Biochemist: The target is a DUF2489 domain-containing protein from Rhodanobacteraceae.

Target sequence: MGSTENLENQSLLIEALEAFLGSRIGVVEATRLICSACFALRQDNNPLFTPFIGINSETHIFSVGPARELWAHEALVRYDQERAFQEQNFNAFATRSAIALLAWARAQEF

Starting binder: SEVRDKIKQLRNMLRQMREEGVRPDKDLRELIEKFDRAEADDSVSDEDLEELAREVFSKALRMWVKAENQR

Folding the sequences together gives this model.
């Protein structure tokens, strides 16, 4: 992977972590971005990413049914309520993990 | 390989939990023992071993998150 791509992915990782810690995005959205950066930076075996790999695996079931546009408004309300419940469940764990990962991410020279 | 990467991720998680004082409950210990036996068994396919590793990983994560929420 080229050094320009590494700098871009490092910046995206830092942005996702800062957005999550600043409450601009929730745990699930942040986790997707963090895991994408993890793969792109070849950090699959870095233990600082392990909490997010775990959260990503546990939350992928909230990803899209094939006909999301066809869902009634009450089904979307239930989906959002379940997502919010799971995000509350993970929030403290994800916050502590994000603080550690952000410190590491800022220090890296890829 | 994918299975080796998953095993390393599992071992990293279990080590981090141990360092934070999060002790496996009986069910998780039994799953870890089952995984350890499967890893040592040459007749177990990589696919089956990976599936078991994912099962242990999911249980461990749920326990780790629960421990954090109880602090």
């Amino acid at each position: 992977m080229g050094s320009t791509e590494n700098l871009e992915n490092q910046s995206l990782l830092i942005e996702a972590l800062e957005a999550f810690l600043g409450s601009r995005i929730g745990v699930v959205e942040a986790t997707r971005l963090i895991c994408s950066a993890c793969f792109a930076l070849r950090q699959d075996n870095n233990p600082l990413f392990t909490p997010f790999i775990g959260i990503n695996s546990e939350t992928h079931i909230f990803s899209v049914g094939p006909a999301r546009e066809l869902w009634a408004h009450e089904a979307l309300v239930r989906y959002d309520q379940e997502r919010a419940f799971q995000e509350q469940n993970f929030n403290a764990f994800a916050t502590r993990s994000a603080i550690a990962l952000l410190a590491w991410a800022r220090a890296q020279e890829f | 390989s994918e299975v080796r990467d998953k095993i390393k991720q599992l071992r990293n998680m279990l080590r981090q939990m141990r360092e934070e004082g999060v002790r496996p409950d009986k069910d998780l210990r039994e799953l870890i023992e089952k995984f350890d036996r499967a890893e040592a068994d040459d007749s177990v396919s990589d696919e089956d071993l990976e599936e078991l590793a994912r099962e242990v990983f999911s249980k461990a994560l749920r326990m780790w998150v629960k421990a954090e929420n109880q602090r």

Structural biologist: All structures and binding changes here are computed predictions, with no measurement to confirm them.

Biochemist: What does E20D+F57Y do to the binder?

Structural biologist: Predicted binding is sharply reduced. D20 keeps the salt bridge to target R96. F57, in the binder's third helix, lies against target T50, I53 and G54, whereas tyrosine hydrogen-bonds to the G54 backbone and leaves the other two. Lost nonpolar packing may be the cost, but the two mutations can't be separated.

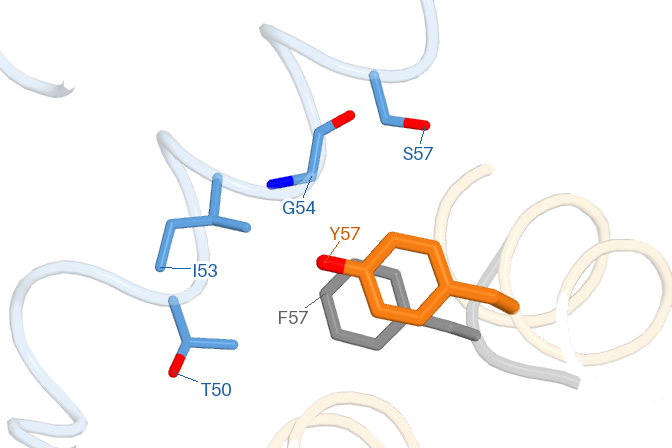
F57Y near target T50, I53, G54 and S57, with the old side chain gray, the new one orange and target residues blue. Each close-up shows one of several predicted models, with close polar atoms joined by dashes; a bond that most other predictions lack is treated as absent in the text.

Biochemist: And D5Q+F57V?

Structural biologist: Computed binding goes down steeply. In the first helix, Q5 removes a like-charge pairing with target D44 but gives up a hydrogen bond to target N45. V57 makes no lasting contact, probably being too short to replace the ring. Either mutation could contribute.

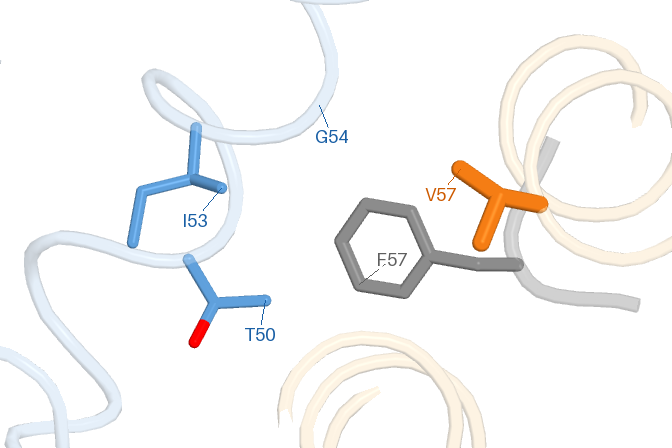
F57V with target T50, I53 and G54.

Biochemist: What about L61F?

Structural biologist: Predicted binding is reduced. L61 sits against target G54, E58 and F93, and phenylalanine adds P51, I55 and F90. However, binder E20 loses its salt bridge, and binder V65 and E68 each lose a packing partner. The larger ring may shift the helices out of place.

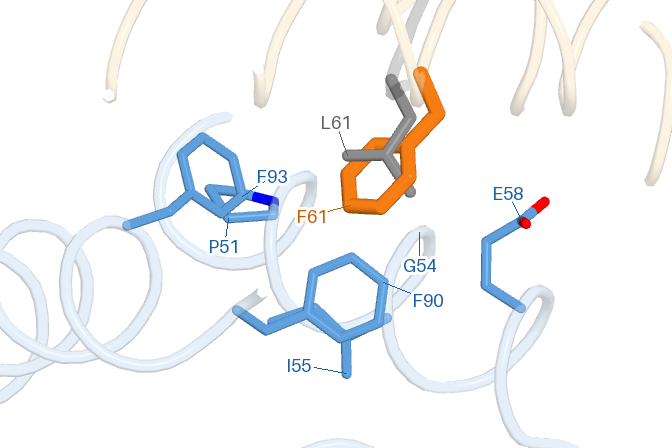
L61F among target P51, G54, I55, E58, F90 and F93.

Biochemist: How does E68M fare?

Structural biologist: It greatly reduces predicted binding, and the binder can't be placed reliably. In the parent sequence, E68 rests on target A92, F93 and R96 and forms a salt bridge with that arginine. Neutral methionine cannot supply the charge, which is a plausible cause.

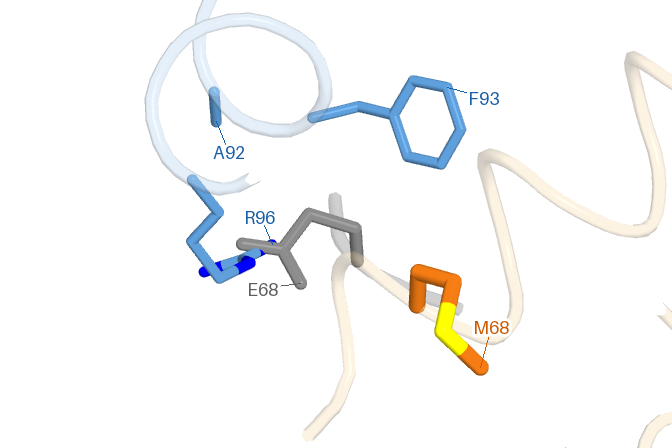
E68M beside target A92, F93 and R96.

Biochemist: What happens with N12A+F57Y?

Structural biologist: Computed binding drops a long way. Alanine gives up N12's hydrogen bond to the target N45 backbone and its packing against target P47. Y57 bonds to the target G54 backbone and touches S57, but again leaves T50 and I53. Tyrosine is a suspect, though it never appears alone.

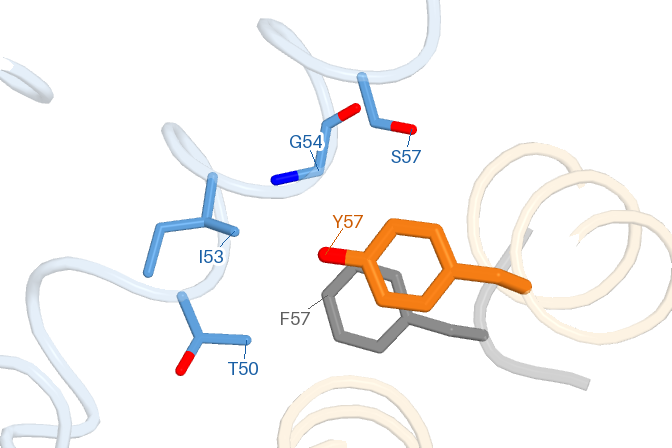
F57Y against target T50, I53, G54 and S57.

Biochemist: And N69D, near the end of the third helix?

Structural biologist: Predicted binding is strongly reduced. N69 hydrogen-bonds to both the backbone and side chain of target N89, while aspartate only grazes N89 and A92. An amide can donate hydrogen bonds and a carboxylate cannot, which likely matters here.

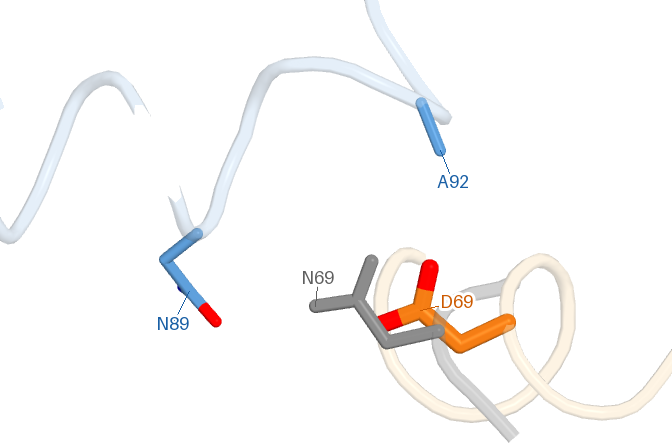
N69D with target N89 and A92.

Biochemist: What does W64Y do?

Structural biologist: Predicted binding is essentially unchanged. Tryptophan covers target P51 and F93, and tyrosine keeps only F93, while binder N12 picks up target T50. A smaller aromatic ring seems adequate, but the parent sequence stays as it is.

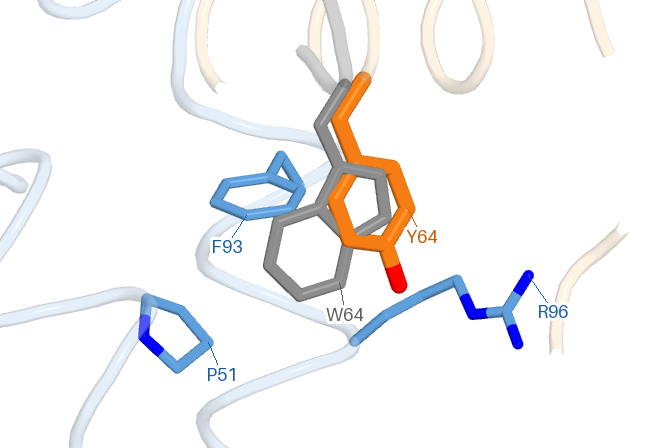
W64Y near target P51, F93 and R96.

Biochemist: What about M63A?

Structural biologist: Computed binding goes up, and this mutant becomes the parent sequence. Neither residue has a stable contact with the target, so the interface doesn't explain the gain. Alanine favors helices and might steady the third one, but that is conjecture.

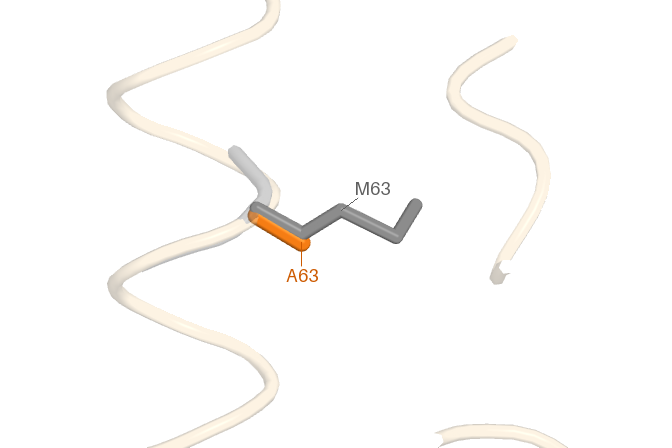
M63A, with no target residue close enough to draw.

Biochemist: How does E68M behave with A63 in place?

Structural biologist: Predicted binding is heavily reduced. This time there is a pose to inspect, and methionine retains only target F93. Both binder salt bridges to target R96, from positions 68 and 20, are gone, which supports a role for the negative charge at 68.

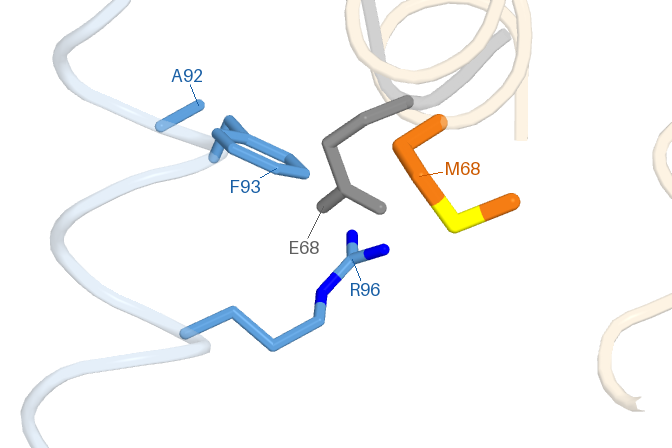
E68M with target A92, F93 and R96.

Biochemist: And L61F on this parent sequence?

Structural biologist: Computed binding goes down, now by a wide margin. The ring reaches the same six target residues, but the first helix loses polar contacts from N12, Q16 and E20. Extra contact at one position seems to compromise the fit elsewhere.

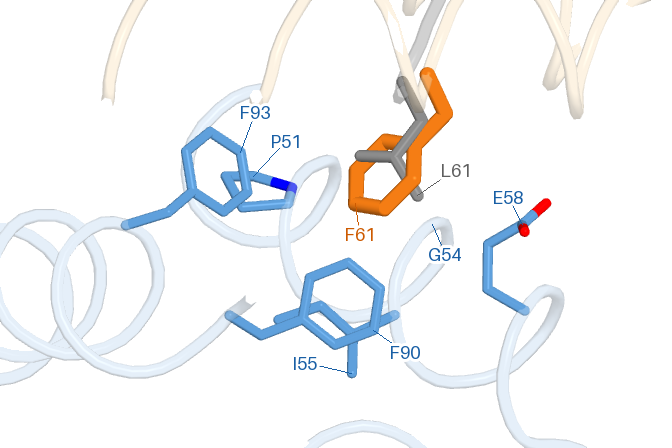
L61F surrounded by target P51, G54, I55, E58, F90 and F93.

Biochemist: What about N69D on the same background?

Structural biologist: The result is a large reduction in predicted binding. Aspartate merely brushes target N89, A92 and R96, and both hydrogen bonds to N89 vanish. The nearby arginine apparently offers no compensation for losing the amide.

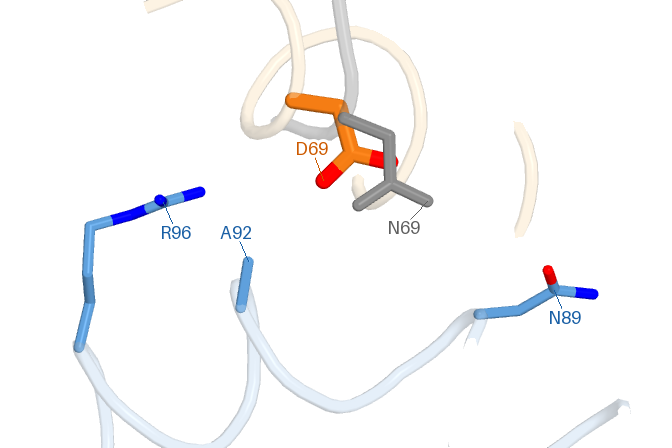
D69 replacing N69 near target N89, A92 and R96.

Biochemist: What comes of Q9E+L61F?

Structural biologist: Predicted binding is much reduced. E9 leans on target I53 just as glutamine does. F61 makes its wider set of contacts, while binder Q16 detaches from target P47. L61F is already unfavorable alone, so this says little about Q9E.

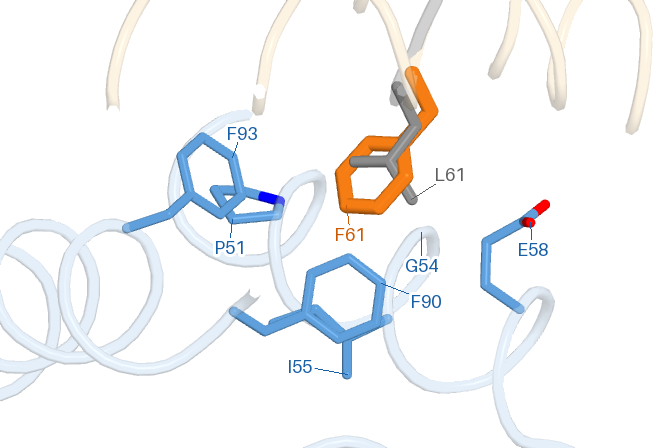
L61F with target P51, G54, I55, E58, F90 and F93.

Biochemist: And N12L+M13W, in the first helix?

Structural biologist: Computed binding falls sharply. Leucine keeps the packing on target P47 but cannot make N12's hydrogen bond. Tryptophan touches target T50, as methionine does, so its bulk gains no new partner, and binder K8, Q9 and Q16 each lose a contact. This mutant alone can't tell us which mutation is responsible.

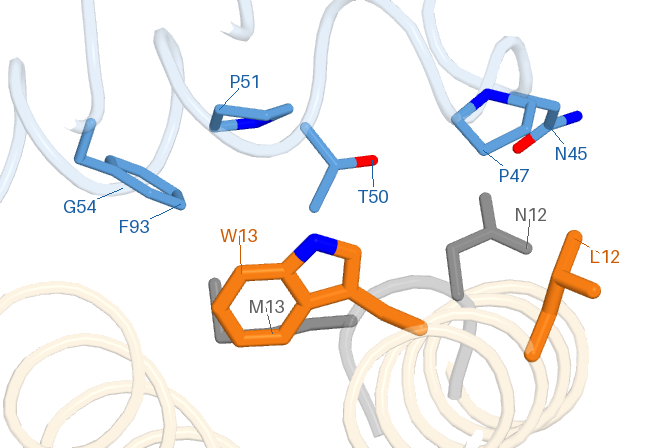
N12L+M13W near target N45, P47, T50, P51, G54 and F93.

Biochemist: What does V65Q do?

Structural biologist: Predicted binding is drastically reduced, and no dependable pose emerges. V65 nestles against target N89, F90 and F93. That largely aromatic patch probably suits a compact nonpolar side chain better than a longer, polar one.

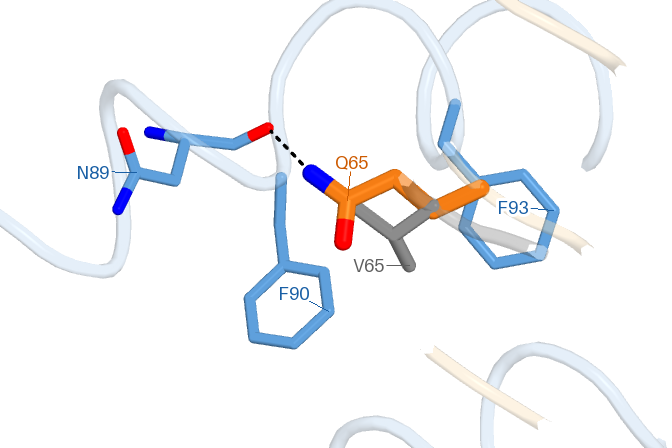
V65Q beside target N89, F90 and F93.

Biochemist: How about S58K?

Structural biologist: Computed binding goes down. Serine hydrogen-bonds to target E58, whereas lysine lies against it without forming a salt bridge. The small hydroxyl seems better positioned, so an opposite charge nearby is no guarantee of a gain.

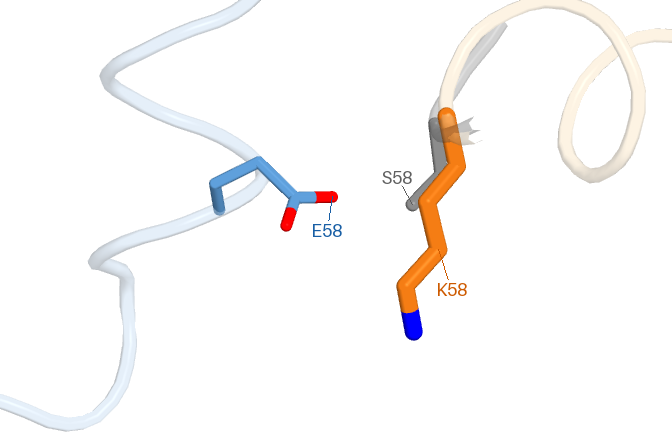
S58K next to target E58.

Biochemist: And Q16T+N69S?

Structural biologist: Predicted binding is reduced substantially. Q16 packs against target P47 and bonds to its backbone, but threonine scarcely reaches it. S69 loses the hold on target N89. Both replacements look too short for those hydrogen bonds, though their separate costs are unknown.

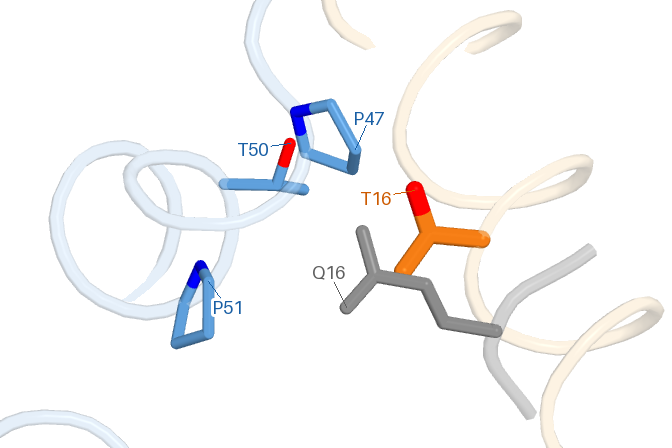
Q16T near target P47, T50 and P51.

Biochemist: What about Q16N+L61K?

Structural biologist: Computed binding goes far down, and the binder's placement is uncertain. Asparagine shortens the side chain that reaches target P47, and lysine puts a charge where leucine meets target G54, E58 and F93. Burying that charge could be costly, but neither mutation is isolated.

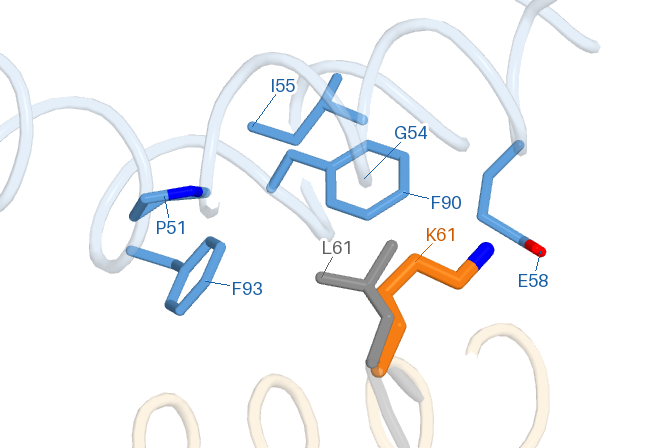
L61K laid onto the parent sequence's pose, with target P51, G54, I55, E58, F90 and F93.

Biochemist: And E2R+N12L?

Structural biologist: Predicted binding is improved, so both mutations are carried forward. Position 2 has no steady target contact before or after. L12 packs against target N45 instead of bonding to its backbone, and binder K8 gains a hydrogen bond to N45. Neither mutation can take sole credit. Leucine is evidently acceptable here, which casts suspicion on W13 in the earlier pair.

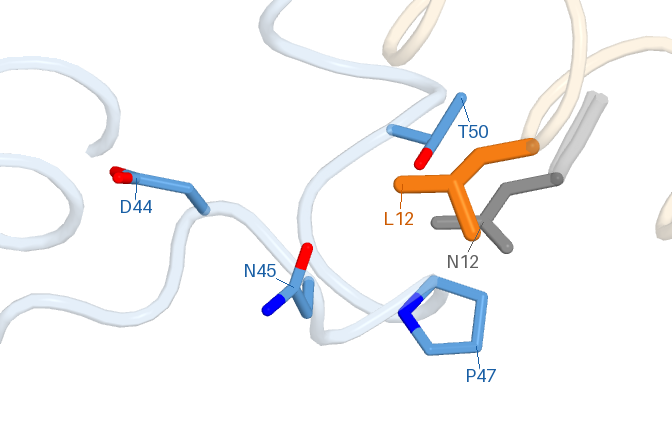
N12L with target D44, N45, P47 and T50.

Biochemist: Which design comes out best overall?

Structural biologist: The one with E2R+N12L+M63A, which has improved predicted binding over the start and a confidently modelled interface.

Final binder: SRVRDKIKQLRLMLRQMREEGVRPDKDLRELIEKFDRAEADDSVSDEDLEELAREVFSKALRAWVKAENQR

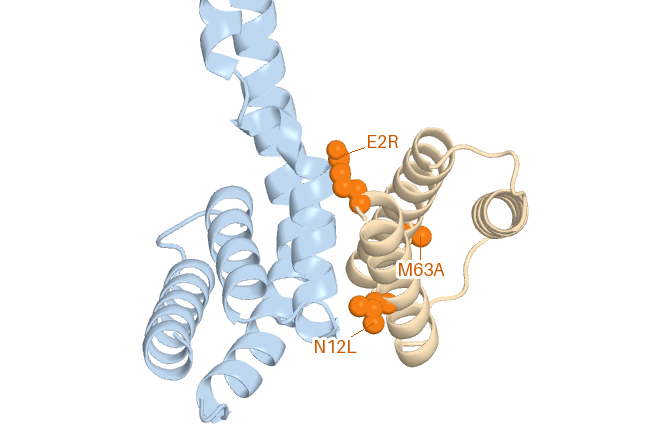
The final complex, with the target pale blue, the binder pale orange and side chains that differ from the start as orange spheres.

Biochemist: So what does this target want from a binder?

Structural biologist: The predictions favor a nonpolar face on the third helix, flanked by well-placed polar groups. That means phenylalanine at 57 over target I53 and G54, leucine at 61, an aromatic ring at 64 and valine at 65, the last three gathered around target F93. Binder S58 and R62 engage target E58, E68 pairs with target R96, and N69 gives target N89 an amide partner.

In the first helix, K8 and L12 meet target N45, Q9 meets target I53, and M13 meets target T50. Away from the interface, alanine is preferred to methionine at 63.

The predictions argue against phenylalanine at 61, glutamine at 65, lysine at 58, and losing the charge at 68 or the amide at 69. On weaker evidence from paired mutations, they also disfavor tyrosine or valine at 57, lysine at 61, tryptophan at 13 and shorter side chains at 16.